Designing a minibinder against ribosomal protein uL18

The target is large ribosomal subunit protein uL18 from Thermus thermophilus.

Target sequence: ARLTAYERRKFRVRNRIKRTGRLRLSVFRSLKHIYAQIIDDEKGVTLVSASSLALKLKGNKTEVARQVGRALAEKALALGIKQVAFDRGPYKYHGRVKALAEGAREGGLEF

Starting binder sequence: SEEERARAEAEYYARIVIMMTGGALRFAEMMNRRLEATGSVSRQSIGLVESAIGEAQATLRAADDWPAESMRIISDYVNRMIAYLKKFKAAQ

A model of the two together, with the target as the first chain:
């Protein structure tokens, strides 16, 4: 099937990251919530994840995104994961996506 | 409408969680293959599976008005990860 422009942007970013061989911090966002996971693409598995839904975070969406990023990083570091590649997906690097990345760095992830 | 937006949002959330929880289940399956091949599984791997179970369970408790099929899929993934976790801990 033919890919949409959204899908082409998503796969282009993902494929660039896969070529590095690094674990991939992937972000998804919706109107209410933001989700993130760290994926080992070579093995096709998810190692850690965090979300504003599971954490029951409320309030300013940018600050919530920062907190999700921080929570993801804390889980990752506790389990021995420090270096990742940030995968913004089809989203621009600003707003909630940027805030999540900043929170992840504040929590100790390197990218 | 507000109801249509809420349902669409729940369907989208559910798809994301199915994907993330499915990825974690694949990790657990990989660890089970390692256990069968080598006789051991690391504390780090056990910790990763425990974390995934906790995240999925918290999500299920927080989910509101999600499609029933999605809830069943996520629950199945969680139950399967729990079974693997019990096996890994028994092998310690």

Every structure and binding effect described here is a computational prediction, not a measurement.

1. With the binder swap Trp66 to Phe, would the design be expected to hold the target more firmly? Prediction: yes, more firmly. Both rings lie against target Leu53 from a loop of the binder. Binder Thr59 now also reaches Leu53, while binder Glu9 stops packing against target Lys32. The smaller ring may let this region settle better around the leucine. The swap is kept.

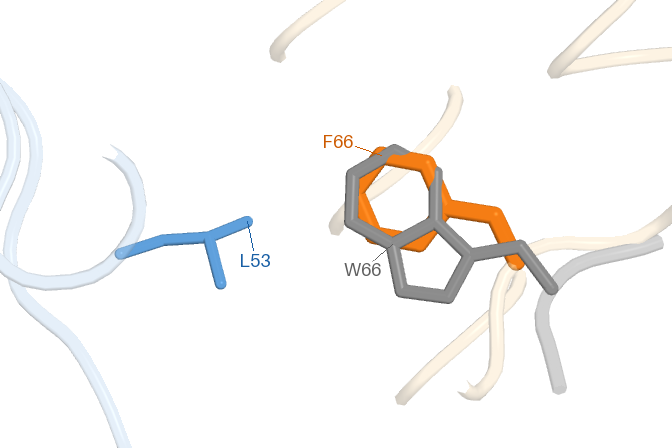
Trp66 to Phe beside target Leu53, with the old side chain in gray, the new one in orange and the target residue in blue. These views use one predicted model apiece and draw its polar contacts as dashes; the text follows the consensus of the predictions, so the two can differ.

2. True or false: with Met30 to Leu and Arg34 to Glu, the candidate is predicted to bind less well than the best design so far. Prediction: false; it binds better. Both positions are in binder helix 1. Leu30 rests against target Lys43 as methionine did, and neither residue at 34 touches the target steadily. Binder Gln44 loses its packing against target Leu79, and binder Glu55 its hydrogen bond to the target Ser51 side chain. These contacts do not explain the gain, and neither swap can be credited alone. Both are kept.

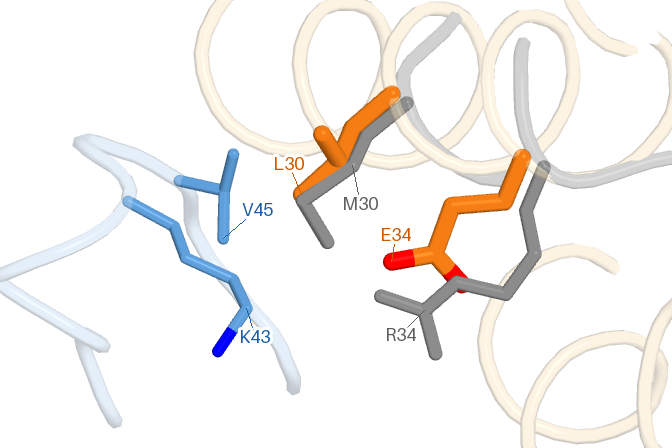
Met30 to Leu and Arg34 to Glu, with target Lys43 and Val45.

3. Can the Glu55 to Arg candidate beat the best design so far in computed binding? Prediction: no, it falls far short. In binder helix 2, Glu55 lies against target Ser49 and Ala50, hydrogen-bonds to the backbone of target Ser51 and forms a salt bridge with target Lys75. With arginine, the binder cannot be placed reliably. A longer, positive side chain probably suits neither the backbone bond nor the nearby lysine. Glu55 stays.

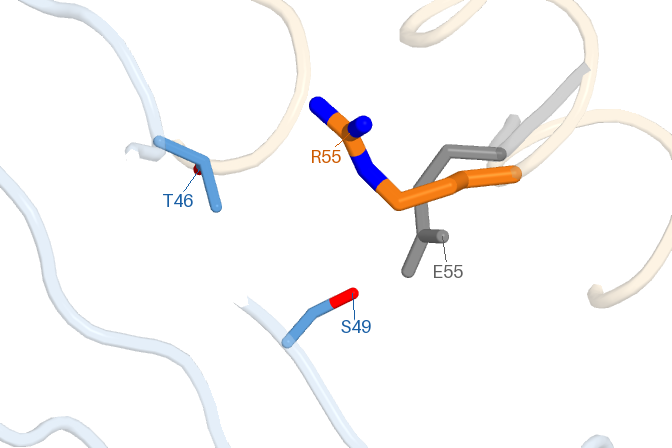
Glu55 to Arg, with the old binder overlaid on the new pose and target Thr46 and Ser49 drawn.

4. Does Met19 to Phe cost anything in predicted binding? Prediction: no, binding stays about level. Met19, in binder helix 1, touches target Phe28, whereas the new ring finds no steady partner. Among other shifts, binder Tyr12 moves from target Ser30 to Phe28, which may compensate. An added aromatic ring need not pair with a neighboring one. Met19 stays.

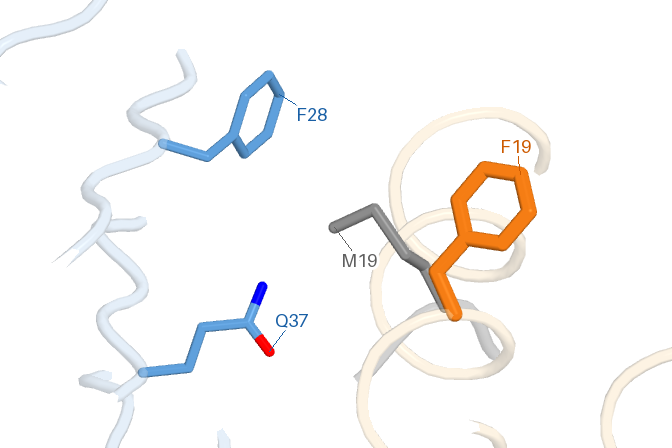
Met19 to Phe, with target Phe28 and Gln37.

5. Do the binder swaps Ser51 to Asn and Val78 to Ala reduce modelled affinity? Prediction: yes, they reduce it. In helix 2, binder Ser51 only grazes target Lys75 and Leu79, while asparagine sits against Leu79. Position 78, in helix 3, has no steady target contact either way. Helix 1 gains contact through Tyr12, but its Glu9, Tyr13 and Met19 lose contacts with target Lys32, Tyr35 and Phe28 respectively. Alanine might loosen the binder's own core, though the effects of the two swaps cannot be separated. Neither is kept.

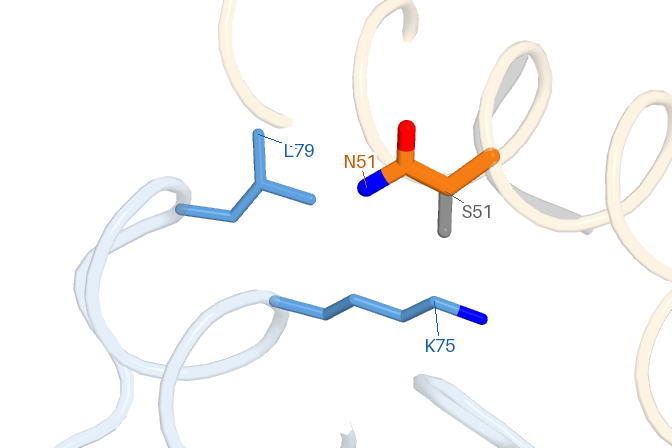
Binder Ser51 to Asn, with target Lys75 and Leu79.

6. Is the Ala58 to Ile candidate expected to be a stronger or weaker binder than the best design so far? Prediction: much weaker. Both side chains meet target Ala54 from binder helix 2. With isoleucine, however, binder Glu55 loses its packing against target Ser49 and Ala50, and binder Met20 leaves target Tyr35. The branched side chain probably wedges apart surfaces that fit closely around a methyl group. Ala58 stays.

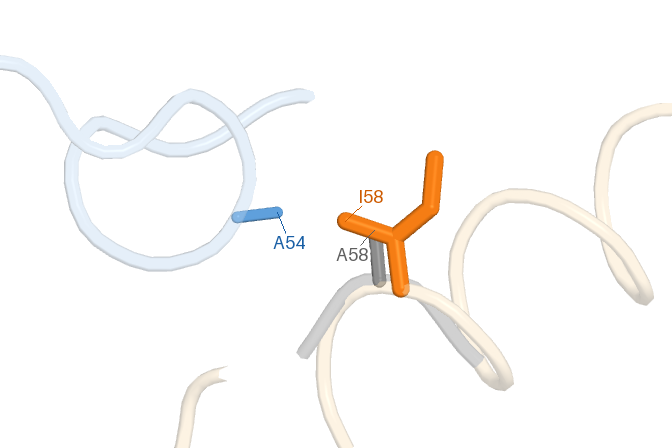
Ala58 to Ile, with target Ala54.

7. With Ile16 to Trp, would the modelled binder grip the target more firmly? Prediction: no, less firmly. Either residue in binder helix 1 contacts target Phe28 and Tyr35. New contacts appear, including a hydrogen bond from binder Tyr13 to target Ser51, but binder Met19 parts from target Phe28 and binder Thr59 from target Leu53. The large ring may shift the binder across a surface that isoleucine already fits. Ile16 stays.

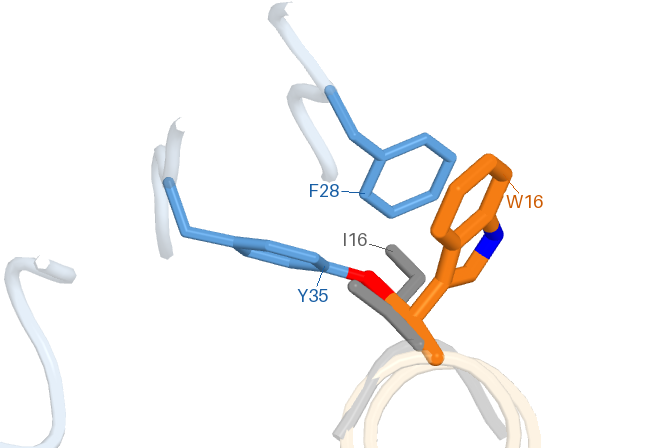
Ile16 to Trp, with target Phe28 and Tyr35.

8. True or false: with Glu55 to Thr and Thr59 to Trp, computed binding drops below that of the best design so far. Prediction: true, and by a wide margin. Before these helix 2 swaps, binder Glu55 engages target Ser49 through Ser51 and Lys75, and binder Thr59 touches target Leu53. Afterward, no dependable bound arrangement emerges. Losing the glutamate is a plausible cause, given candidate 3, but the bulky tryptophan could also contribute. Both swaps are dropped.

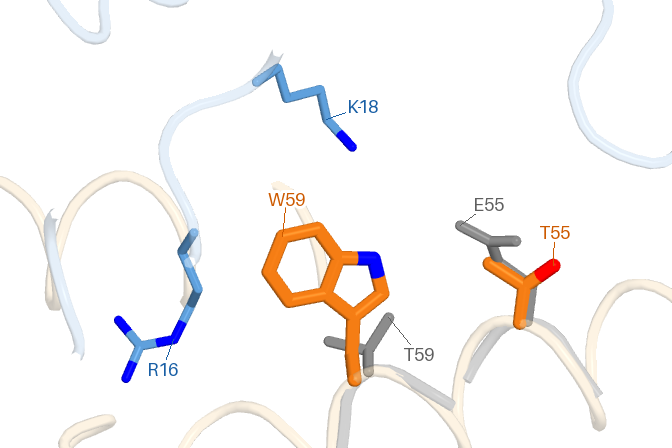
Glu55 to Thr and Thr59 to Trp, with the old binder overlaid on the new pose and target Arg16 and Lys18 drawn.

9. Can Glu9 to Tyr lift predicted binding above the best design so far? Prediction: no, it roughly ties. Glu9, in binder helix 1, lies along a target loop, hydrogen-bonding to Ser30 and the backbone of Leu31 and Lys32. Tyrosine keeps only the packing against Leu31, and binder Tyr12 and Tyr13 also lose contacts. New packing of binder Leu30 against target Val45, and binder Gln44 against target Leu79, may offset this. Glu9 stays.

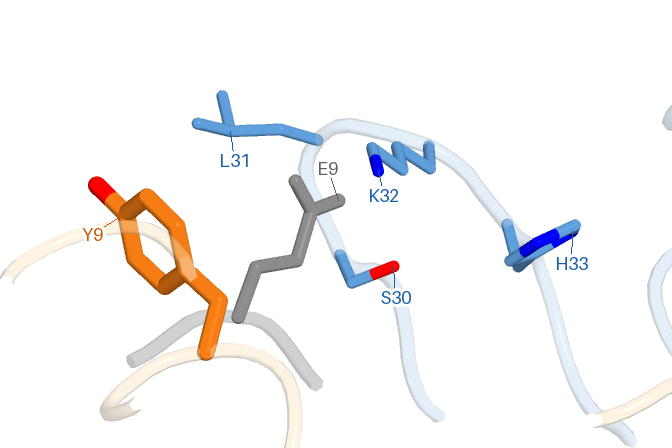
Glu9 to Tyr, with target Ser30, Leu31, Lys32 and His33.

10. Does Tyr13 to Glu carry a cost in modelled binding? Prediction: no, it gains binding. In binder helix 1, tyrosine leans on target Ser30, His33 and Tyr35. Glutamate gives up His33, keeps the other contacts and adds a hydrogen bond to Ser30, while binder Val17 comes to touch target Tyr35. The new bond may explain the gain, perhaps helped by a negative charge near the loop carrying target Lys32. The swap is kept.

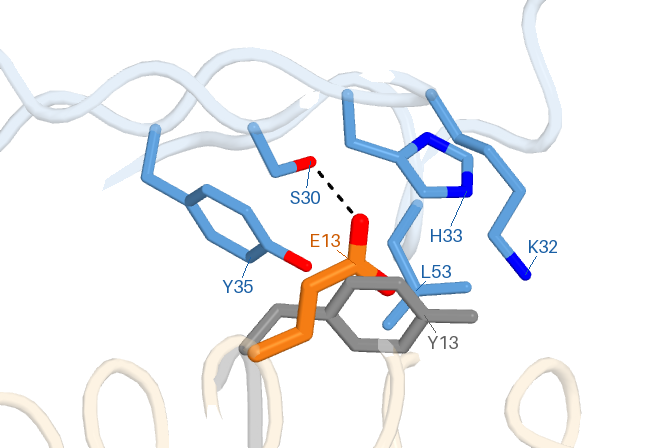
Tyr13 to Glu, with target Ser30, Lys32, His33, Tyr35 and Leu53.

11. Does Gln44 to Trp lower the expected affinity? Prediction: no, it leaves it about as it is. Gln44, in binder helix 2, hydrogen-bonds to the backbone of target Leu79, whereas tryptophan rests against that leucine. Binder Glu9 also loses its bond to the target Leu31 backbone. Nonpolar contact seems to make up for the lost polar bonds. Gln44 stays.

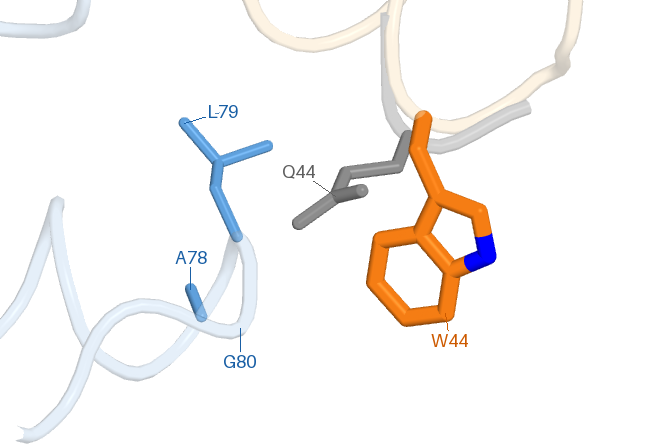
Gln44 to Trp, with target Ala78, Leu79 and Gly80.

12. With binder Glu13 now in place, is the Glu9 to Tyr candidate predicted to be stronger or weaker than the best design so far? Prediction: neither; it is about on par. Tyrosine again touches target Leu31 and forfeits the hydrogen bonds to that loop. Binder Glu13 trades packing against target Ser30 for a hydrogen bond to target Tyr35. This repeated tie suggests that the Glu9 bonds are replaceable. The swap is not kept.

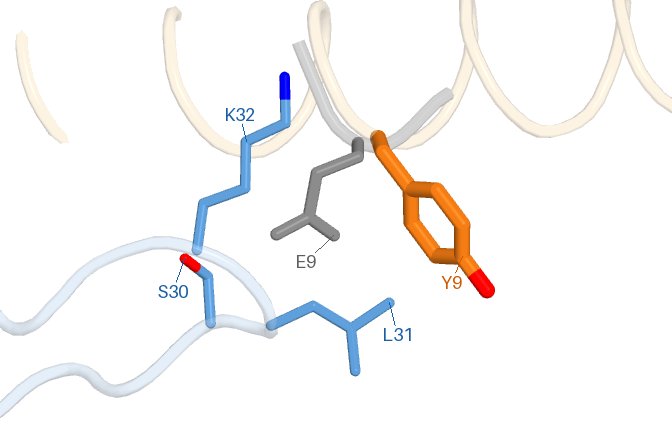
Glu9 to Tyr, with target Ser30, Leu31 and Lys32.

13. Would Val17 to Ala give the binder a firmer computed hold? Prediction: no, about as firm as before. Valine in binder helix 1 touches target Tyr35, while the shorter alanine makes no lasting contact. Binder Thr59 leaves target Leu53, and binder Gln44 and Ser51 settle against target Leu79 and Lys75 respectively. The valine contact appears to matter little. The swap is dropped.

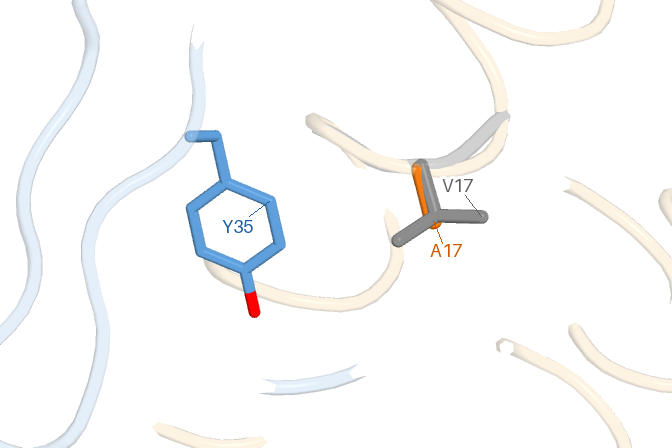
Val17 to Ala, with target Tyr35.

14. True or false: with Ala62 to Gln, the candidate is expected to bind less well than the best design so far. Prediction: false; it binds about as well. Both residues contact target Leu53 and Lys56 from binder helix 2, and binder Gln44 and Ser51 gain the same packing as in candidate 13. Position 62 seems to have room for a longer side chain without benefiting from it. Ala62 stays.

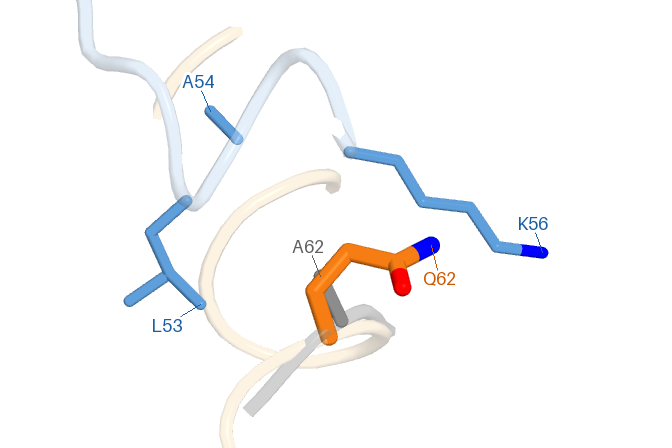
Ala62 to Gln, with target Leu53, Ala54 and Lys56.

The best design overall is candidate 10, which carries Tyr13 to Glu, Met30 to Leu, Arg34 to Glu and Trp66 to Phe. It is predicted to bind far better than the starting design, and its interface is modelled with confidence.

Final binder sequence: SEEERARAEAEYEARIVIMMTGGALRFAELMNRELEATGSVSRQSIGLVESAIGEAQATLRAADDFPAESMRIISDYVNRMIAYLKKFKAAQ

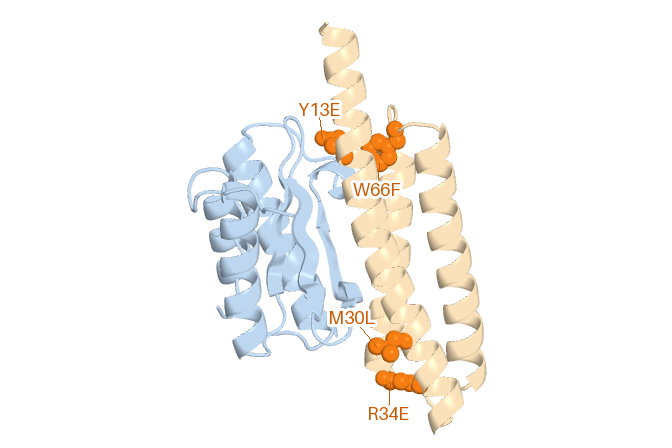
The whole final complex, with the target in pale blue, the binder in pale orange and the side chains that differ from the start as orange spheres.

Against this target, the predictions favor glutamate at binder position 55, facing target Lys75 and the Ser51 backbone, and a small residue at 58 against target Ala54. They prefer phenylalanine to tryptophan at 66 beside target Leu53, glutamate to tyrosine at 13 beside target Ser30, and isoleucine to tryptophan at 16 against target Phe28 and Tyr35. Binder Leu30 and Glu34 are favored as a pair.

The modelled interface also rests on positions never varied. Binder Gly23 bonds backbone to backbone with target Thr46, nonpolar binder Met20, Phe27 and Leu48 cover target Tyr35, Val45, Leu47 and Leu79, and binder Asp65 forms a salt bridge with target Lys32. Binder positions 9, 17, 19, 44 and 62 tolerate the swaps tried. The predictions advise against combining Asn51 with Ala78 in the binder and, most strongly, against replacing Glu55 or adding bulk at 58.